# Reading a minibinder interface on an RNA polymerase sigma factor

Target sequence: MDSFEAHLPRLRRYAIALTGDQHAADDLVQDTLERGWRKLSLFRRGSRLDRWLMTIMHNVFVNQYRSRTPPSDPYHELSEEPSSRATQTDALEIRDIRVAIAQLPTEQREVLLLVTLEEYSYADAAKILGTPQGTVMSRLSRARAKLATILANNNNPSNDNHPHSLRIVK

Starting binder sequence: SIEESIDYLQILYAVYPPLFGEKEMAKAREIFREARKDPDITPEELREKLREARRKYPSKYKPKTEVERRALRPIFGEDI

This is the structural model for those sequences.
Amino acid sequence: MDSFEAHLPRLRRYAIALTGDQHAADDLVQDTLERGWRKLSLFRRGSRLDRWLMTIMHNVFVNQYRSRTPPSDPYHELSEEPSSRATQTDALEIRDIRVAIAQLPTEQREVLLLVTLEEYSYADAAKILGTPQGTVMSRLSRARAKLATILANNNNPSNDNHPHSLRIVK
Amino acid sequence: SIEESIDYLQILYAVYPPLFGEKEMAKAREIFREARKDPDITPEELREKLREARRKYPSKYKPKTEVERRALRPIFGEDI
Repeated sequence: MDSFEAHLPRLRRYAIALTGDQHAADDLVQDTLERGWRKLSLFRRGSRLDRWLMTIMHNVFVNQYRSRTPPSDPYHELSEEPSSRATQTDALEIRDIRVAIAQLPTEQREVLLLVTLEEYSYADAAKILGTPQGTVMSRLSRARAKLATILANNNNPSNDNHPHSLRIVK
Repeated sequence: SIEESIDYLQILYAVYPPLFGEKEMAKAREIFREARKDPDITPEELREKLREARRKYPSKYKPKTEVERRALRPIFGEDI
């Protein structure tokens, strides 16, 4: 018998990466499971329970956790404050990747995580998100490009190497 | 945590597909799956397994920019 418990590791993994915060992720998982239990009579026998629970999680997330702009601004510590920041060659750290994922628009973040982390097909991701498969593909392409740009900017503040030549980025 | 390391490294591999060949990617996915089952694995052991995969399946693409080298450094260190 397929059970909610069998899918907990996947739900937790997705929730942690989606919210970027252990406590928010725990709450999201709990809310998902509670909603799943309440709606269990609507679950069609023979359907994919993993996909059904992910759909519930998506709906809980967008309704209760709402798309948030990452608080990337007040300190700009990842956007390379010109002063006091170390300019030496630093390895990309796990926290840098976590923060970068949090800067993605919610729709791009969801697609990225469902396809790359949870390894859903484009068709399955489309069903979970309630969107056309072509939209999944375009959002994934944009998510990858934006993530790569964010990671590049976090690593290399041009100001640190060139006191004069300030480039204004559009 | 080790779970965060696995998750975020798996995502990093997917962000830069030109830096990894098909065989290396397939092996890396296997390594991530097995790491999730291993309660004793450490982040350094995980990175060593990924380095071994790259040695066995060398990519024909090499990083060309400091940005690309920095992206790979969490896995491969200074010697890319």

The target was an RNA polymerase sigma factor from Pseudomonadota, possibly a single domain of it, and the binder was an 80-residue miniprotein. The site was mostly helical. Its nonpolar surface included target I94, I97, I101, L113, L117, L147 and A148, accompanied by charged residues such as R13, E93, R98, E119 and R144. The starting binder laid helix 1 across this surface, with further contacts from the following loop and helices 2 and 4.

All structures and outcomes here are predictions, with no binding measurements behind them. Each mutant was made from the running best, initially the starting design, and compared with it.

## 1. Y16G

Binder Y16, in the loop after helix 1, rested against target A148. Changing it to glycine left the modelled interface about as good as before, and the change was not kept. G16 had no persistent target contact, and binder Q10 lost its hydrogen bond to target E119. The tyrosine apparently offered little net benefit.

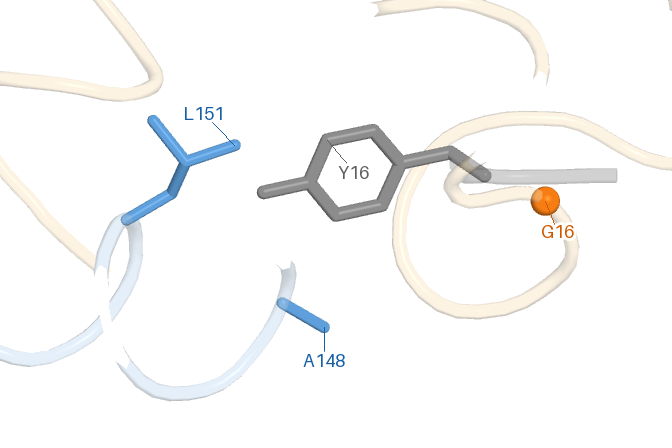
Y16G beside target A148 and L151, with the old side chain in gray, the new residue in orange and target residues in blue. Only one of the repeated predictions is pictured each time, with dashes for its possible hydrogen bonds; some don't hold up in repeat predictions, and the text doesn't count them.

## 2. R36E

On helix 2, binder R36 lay against target R13, bringing like charges together. Glutamate reversed the binder's charge there. The calculation strongly disfavored this mutant, and it was dropped. No reliable pose emerged, so contacts cannot explain why a seemingly complementary charge fared so poorly.

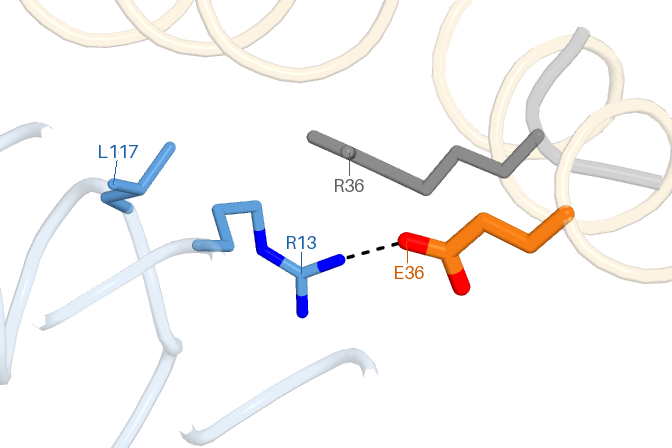
R36E near target R13 and L117.

## 3. E66D

Binder E66, on helix 4, had no lasting contact with the target and was shortened to aspartate. The calculation was indifferent, so E66 stayed. D66 also made no lasting contact, and preserving the charge away from the interface probably disturbed little.

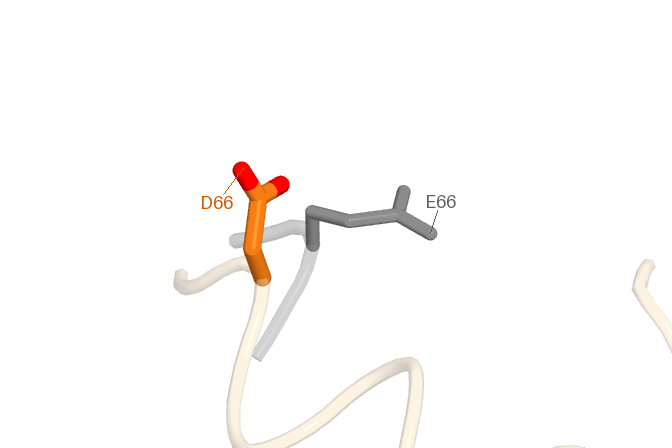
E66D, with the old binder overlaid on the new pose and no target residue near enough to draw.

## 4. Y16K

Lysine replaced binder Y16, the loop residue touching target A148. The modelled interface deteriorated, and the starting design remained the running best. K16 hydrogen-bonded to target S141 and lay against R144 and A145. Binder I11 also reached target L112, and binder R70 gained a backbone hydrogen bond with target N155. Placing a positive charge beside R144 may have cost more than these contacts returned.

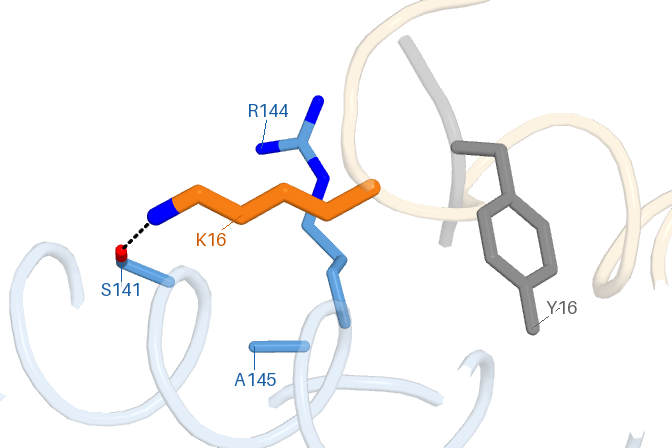
Y16K with target S141, R144 and A145, the old binder overlaid on the new pose.

## 5. P74I

Binder P74, on helix 4, only grazed target E93. Its change to isoleucine was favored by the calculation, and this mutant became the running best. I74 settled against E93, while binder I11 gained contact with target L112. Isoleucine may reach the glutamate's hydrocarbon stem more easily, and it restores the backbone NH that proline lacks, which could steady the helix.

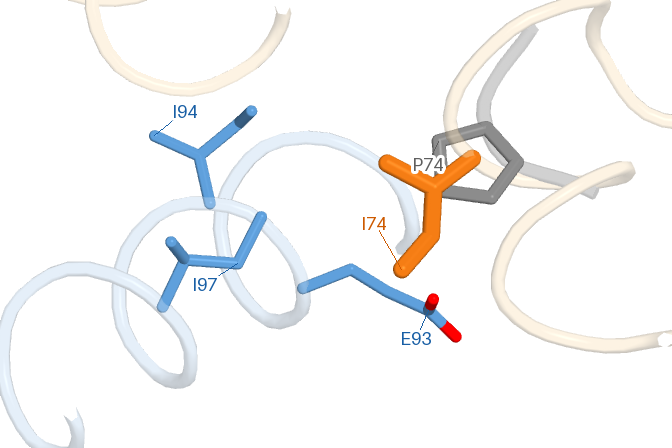
P74I with target E93, I94 and I97, the old binder overlaid on the new pose.

## 6. Y16F

Binder Y16, next to target A148, lost its hydroxyl through a change to phenylalanine. The modelled interface improved, and Y16F was carried forward with P74I. F16 still touched A148, and binder V67 gained contact with target L151. A purely nonpolar ring may suit this patch: tyrosine's hydroxyl could offset the benefit of its ring, leaving it level with glycine, while lysine brings an unwelcome charge.

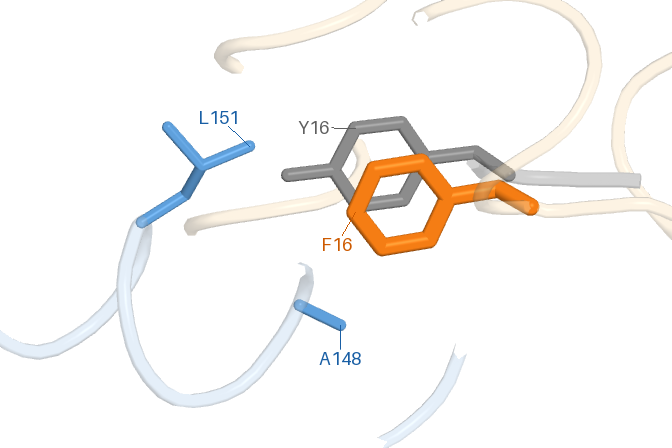
Y16F beside target A148 and L151.

## 7. V67Y

On helix 4, binder V67 sat against target L151 and A152. Tyrosine in its place was disfavored by the calculation, so valine stayed. Y67 touched A148 and A152 but no longer L151, which binder F16 now met, and binder P17 lost contact with target R144. The larger ring probably rearranged packing that valine had fitted well.

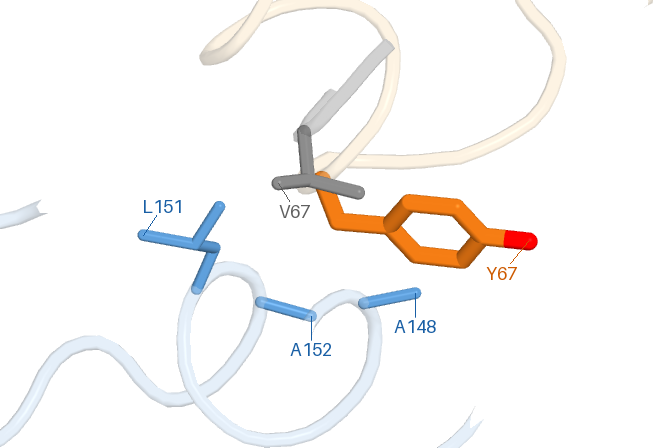
V67Y among target A148, L151 and A152.

## 8. S5K

Binder S5, touching target I94 from helix 1, became lysine. The modelled interface held level, and the change was not adopted. K5 touched the same isoleucine and formed no salt bridge with the target, suggesting that its extra length and charge went unused.

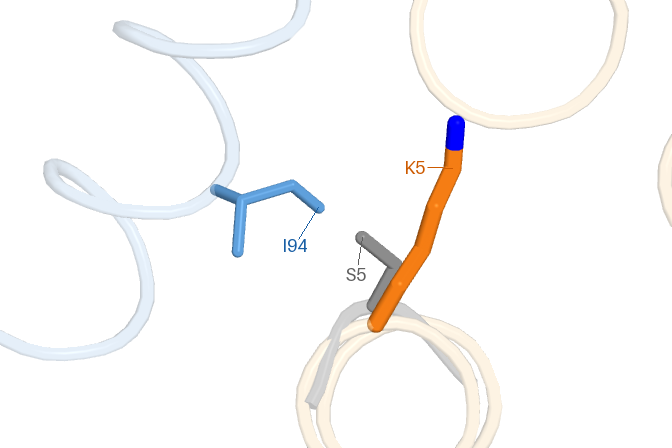
S5K next to target I94.

## 9. Q10T

From helix 1, binder Q10 hydrogen-bonded to target E119 and to the backbone of T116 and L117. With threonine there, the modelled interface deteriorated, and glutamine was retained. T10 merely rested against L117, probably too short to make those bonds. Elsewhere, binder E4 lost its salt bridge to target R98 and binder P17 left target R144, although binder F16 gained target L151.

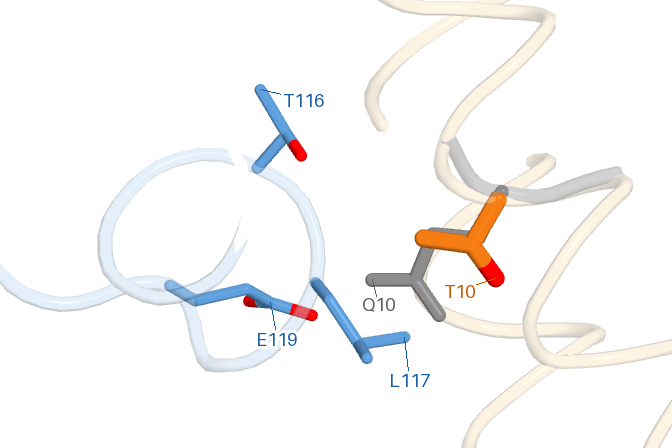
Q10T with target T116, L117 and E119.

## 10. R36W

Tryptophan replaced binder R36, removing the like charge beside target R13. The calculation disfavored the mutant, and it was set aside. W36 still touched R13, which gained a salt bridge with binder D7 and a hydrogen bond with binder Q10. However, Q10 lost its bond to the target L117 backbone, and binder R29 lost contact with target E119. Since glutamate also fared poorly, arginine may help organize this polar edge, though its own contacts do not show how.

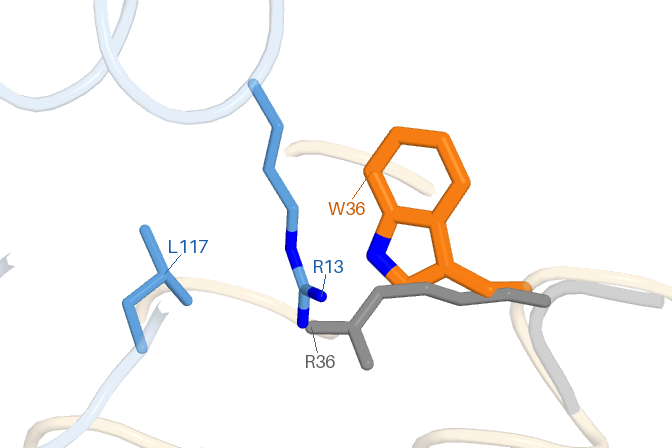
R36W near target R13 and L117.

## 11. Y8F

Binder Y8, on helix 1, lay against target I94, I97, R98 and I101. Phenylalanine was neither favored nor disfavored by the calculation, so tyrosine remained. F8 kept the same partners, which suggests that the hydroxyl contributed little here.

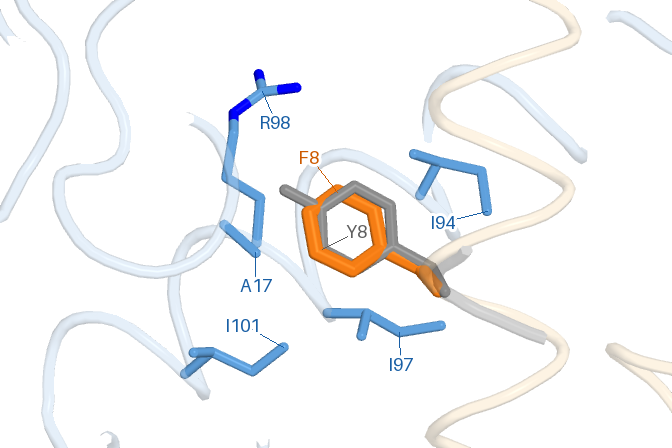
Y8F among target A17, I94, I97, R98 and I101.

## 12. I11F

Binder I11, on helix 1, nestled among target I101, L112, L113 and L117. When it became phenylalanine, the modelled interface deteriorated sharply, and the mutant was discarded. The pose shifted, with F11 touching target I97, I101 and L113. Binder Y8 lost I101, and binder Q10 lost its bond to the L117 backbone. The rigid ring was probably too bulky for this pocket and displaced the helix.

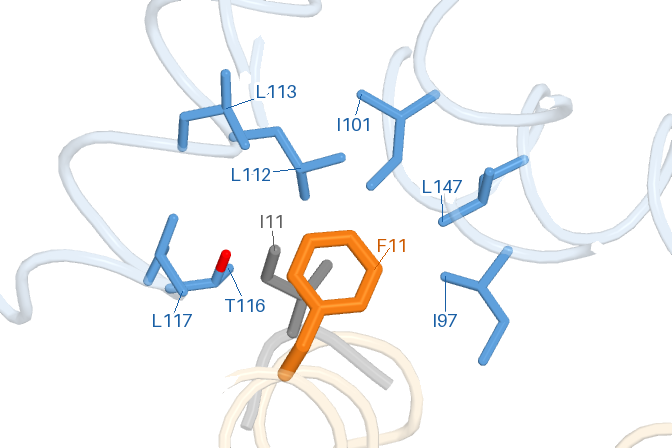
I11F among target I97, I101, L112, L113, T116, L117 and L147.

## 13. A14G

Binder A14, late in helix 1, touched target T116 and hydrogen-bonded through its backbone to target R144. Glycine removed its methyl group. The calculation favored the change, which joined P74I and Y16F in the running best. G14 kept the R144 bond but lost T116, while binder E4 gained target I94 and binder V15 lost target A148. These contacts do not clearly explain the gain. Glycine usually destabilizes helices, but here it may have let helix 1 seat more comfortably.

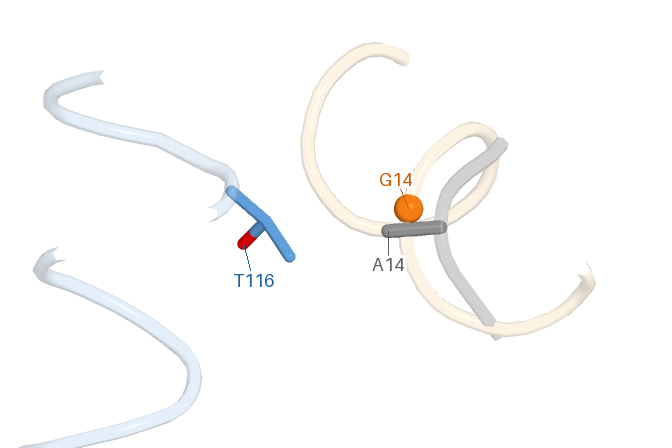
A14G beside target T116.

## 14. I11T

Binder I11, still among target I101, L112, L113 and L117, was changed to the smaller, more polar threonine. The calculation showed no clear preference, and isoleucine stayed. T11 retained only L112, so the contacts alone would have suggested a loss. Taken with I11F, this implies that the pocket tolerated spare room better than extra bulk.

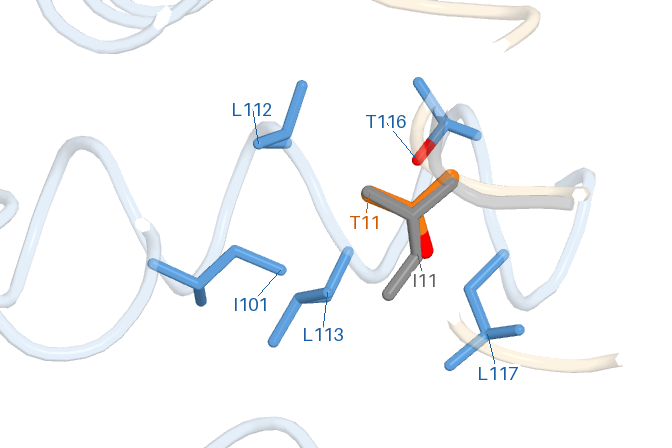
I11T among target I101, L112, L113, T116 and L117.

## 15. R29N

On helix 2, binder R29 leaned against target E119. Asparagine left the modelled interface roughly on a par with the running best and was not carried forward. N29 still touched E119, although binder Q10 lost its bonds to the backbone of target T116 and L117. Those bonds alone may therefore not account for the Q10T result.

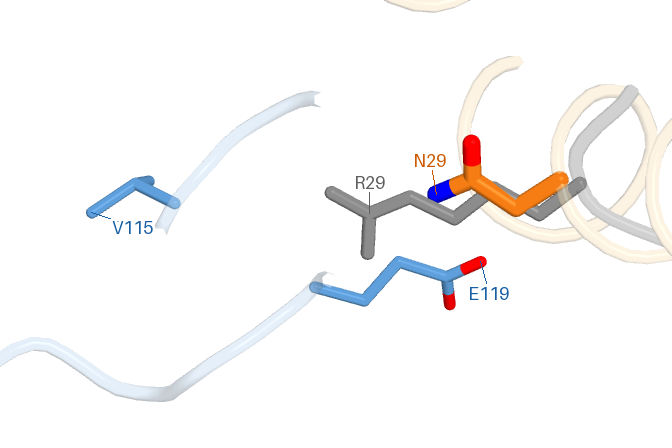
R29N near target V115 and E119.

## 16. Y8I

Isoleucine replaced binder Y8, whose ring met target I94, I97, R98 and I101. The calculation rated the two about equally, and the running best stood. I8 lost I101 but kept the others, while binder E4 gained packing against target R98 and binder L12 against target I97. Together with Y8F, this suggests that nonpolar bulk served here with or without a ring.

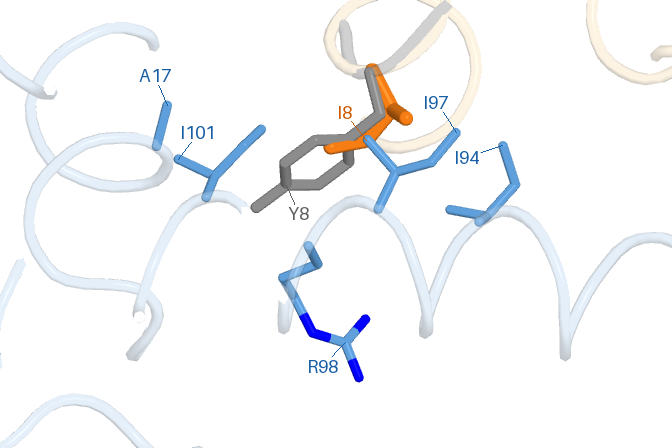
Y8I among target A17, I94, I97, R98 and I101.

## 17. L12M

In the running best, binder L12 on helix 1 only brushed target I97 and L151. Changing it to methionine made no appreciable difference to the calculation, so leucine was kept. M12 engaged both residues more fully, but binder I11 lost target L112. The gain and loss may have cancelled.

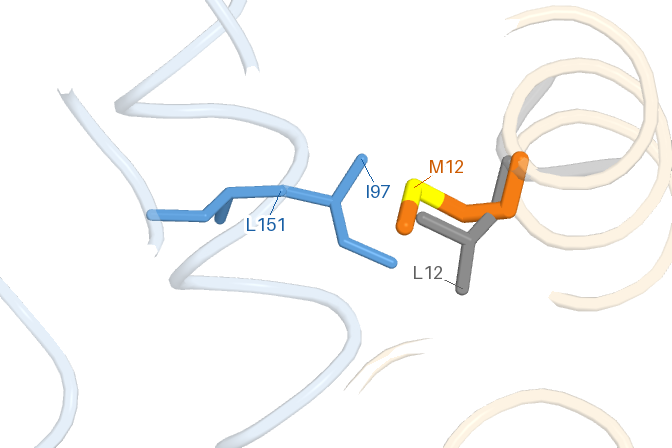
L12M beside target I97 and L151.

## The final design and what this target wants

The overall best design carried P74I, Y16F and A14G, and the calculation strongly favored it over the start. Its interface was predicted with confidence.

Final binder sequence: SIEESIDYLQILYGVFPPLFGEKEMAKAREIFREARKDPDITPEELREKLREARRKYPSKYKPKTEVERRALRIIFGEDI

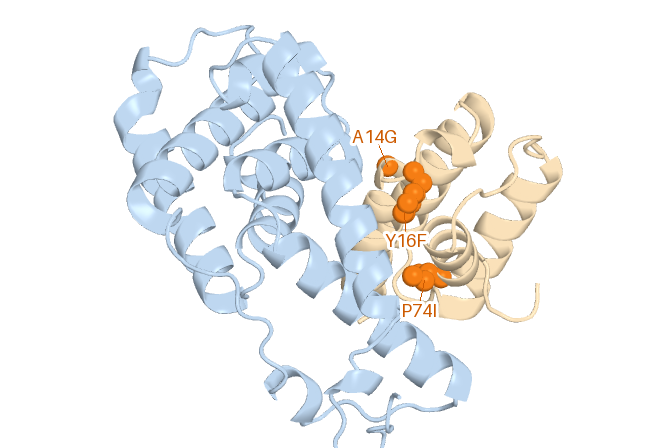
The final complex, with the target in pale blue, the binder in pale orange and the changed positions A14G, Y16F and P74I as orange spheres.

The predictions favor a binder whose helix 1 covers the target's nonpolar surface, with binder Y8 against target I94, I97 and I101, binder I11 in the pocket lined by target L112, L113 and L117, and binder V15 on target L147. Position 8 accepted aromatic or branched nonpolar side chains, position 11 accepted compact branched ones, and glycine was preferred to alanine at 14. Near target A148 and L151, the preferred binder residues were phenylalanine at 16 and valine at 67, while isoleucine at 74 suited the contact with target E93.

Around that core, the predictions favor long polar side chains, notably binder Q10 reaching target E119 and the nearby backbone, and binder R36 beside target R13 despite their shared charge. The final model also had salt bridges from binder E4, R33 and R47 to target R98, E119 and D90 respectively, and from binder R70 to target E93 and D96, though none of these binder positions was varied. The changes to avoid, according to the predictions, are bulky rings at 11 or 67, lysine at 16, threonine at 10, and glutamate or tryptophan at 36.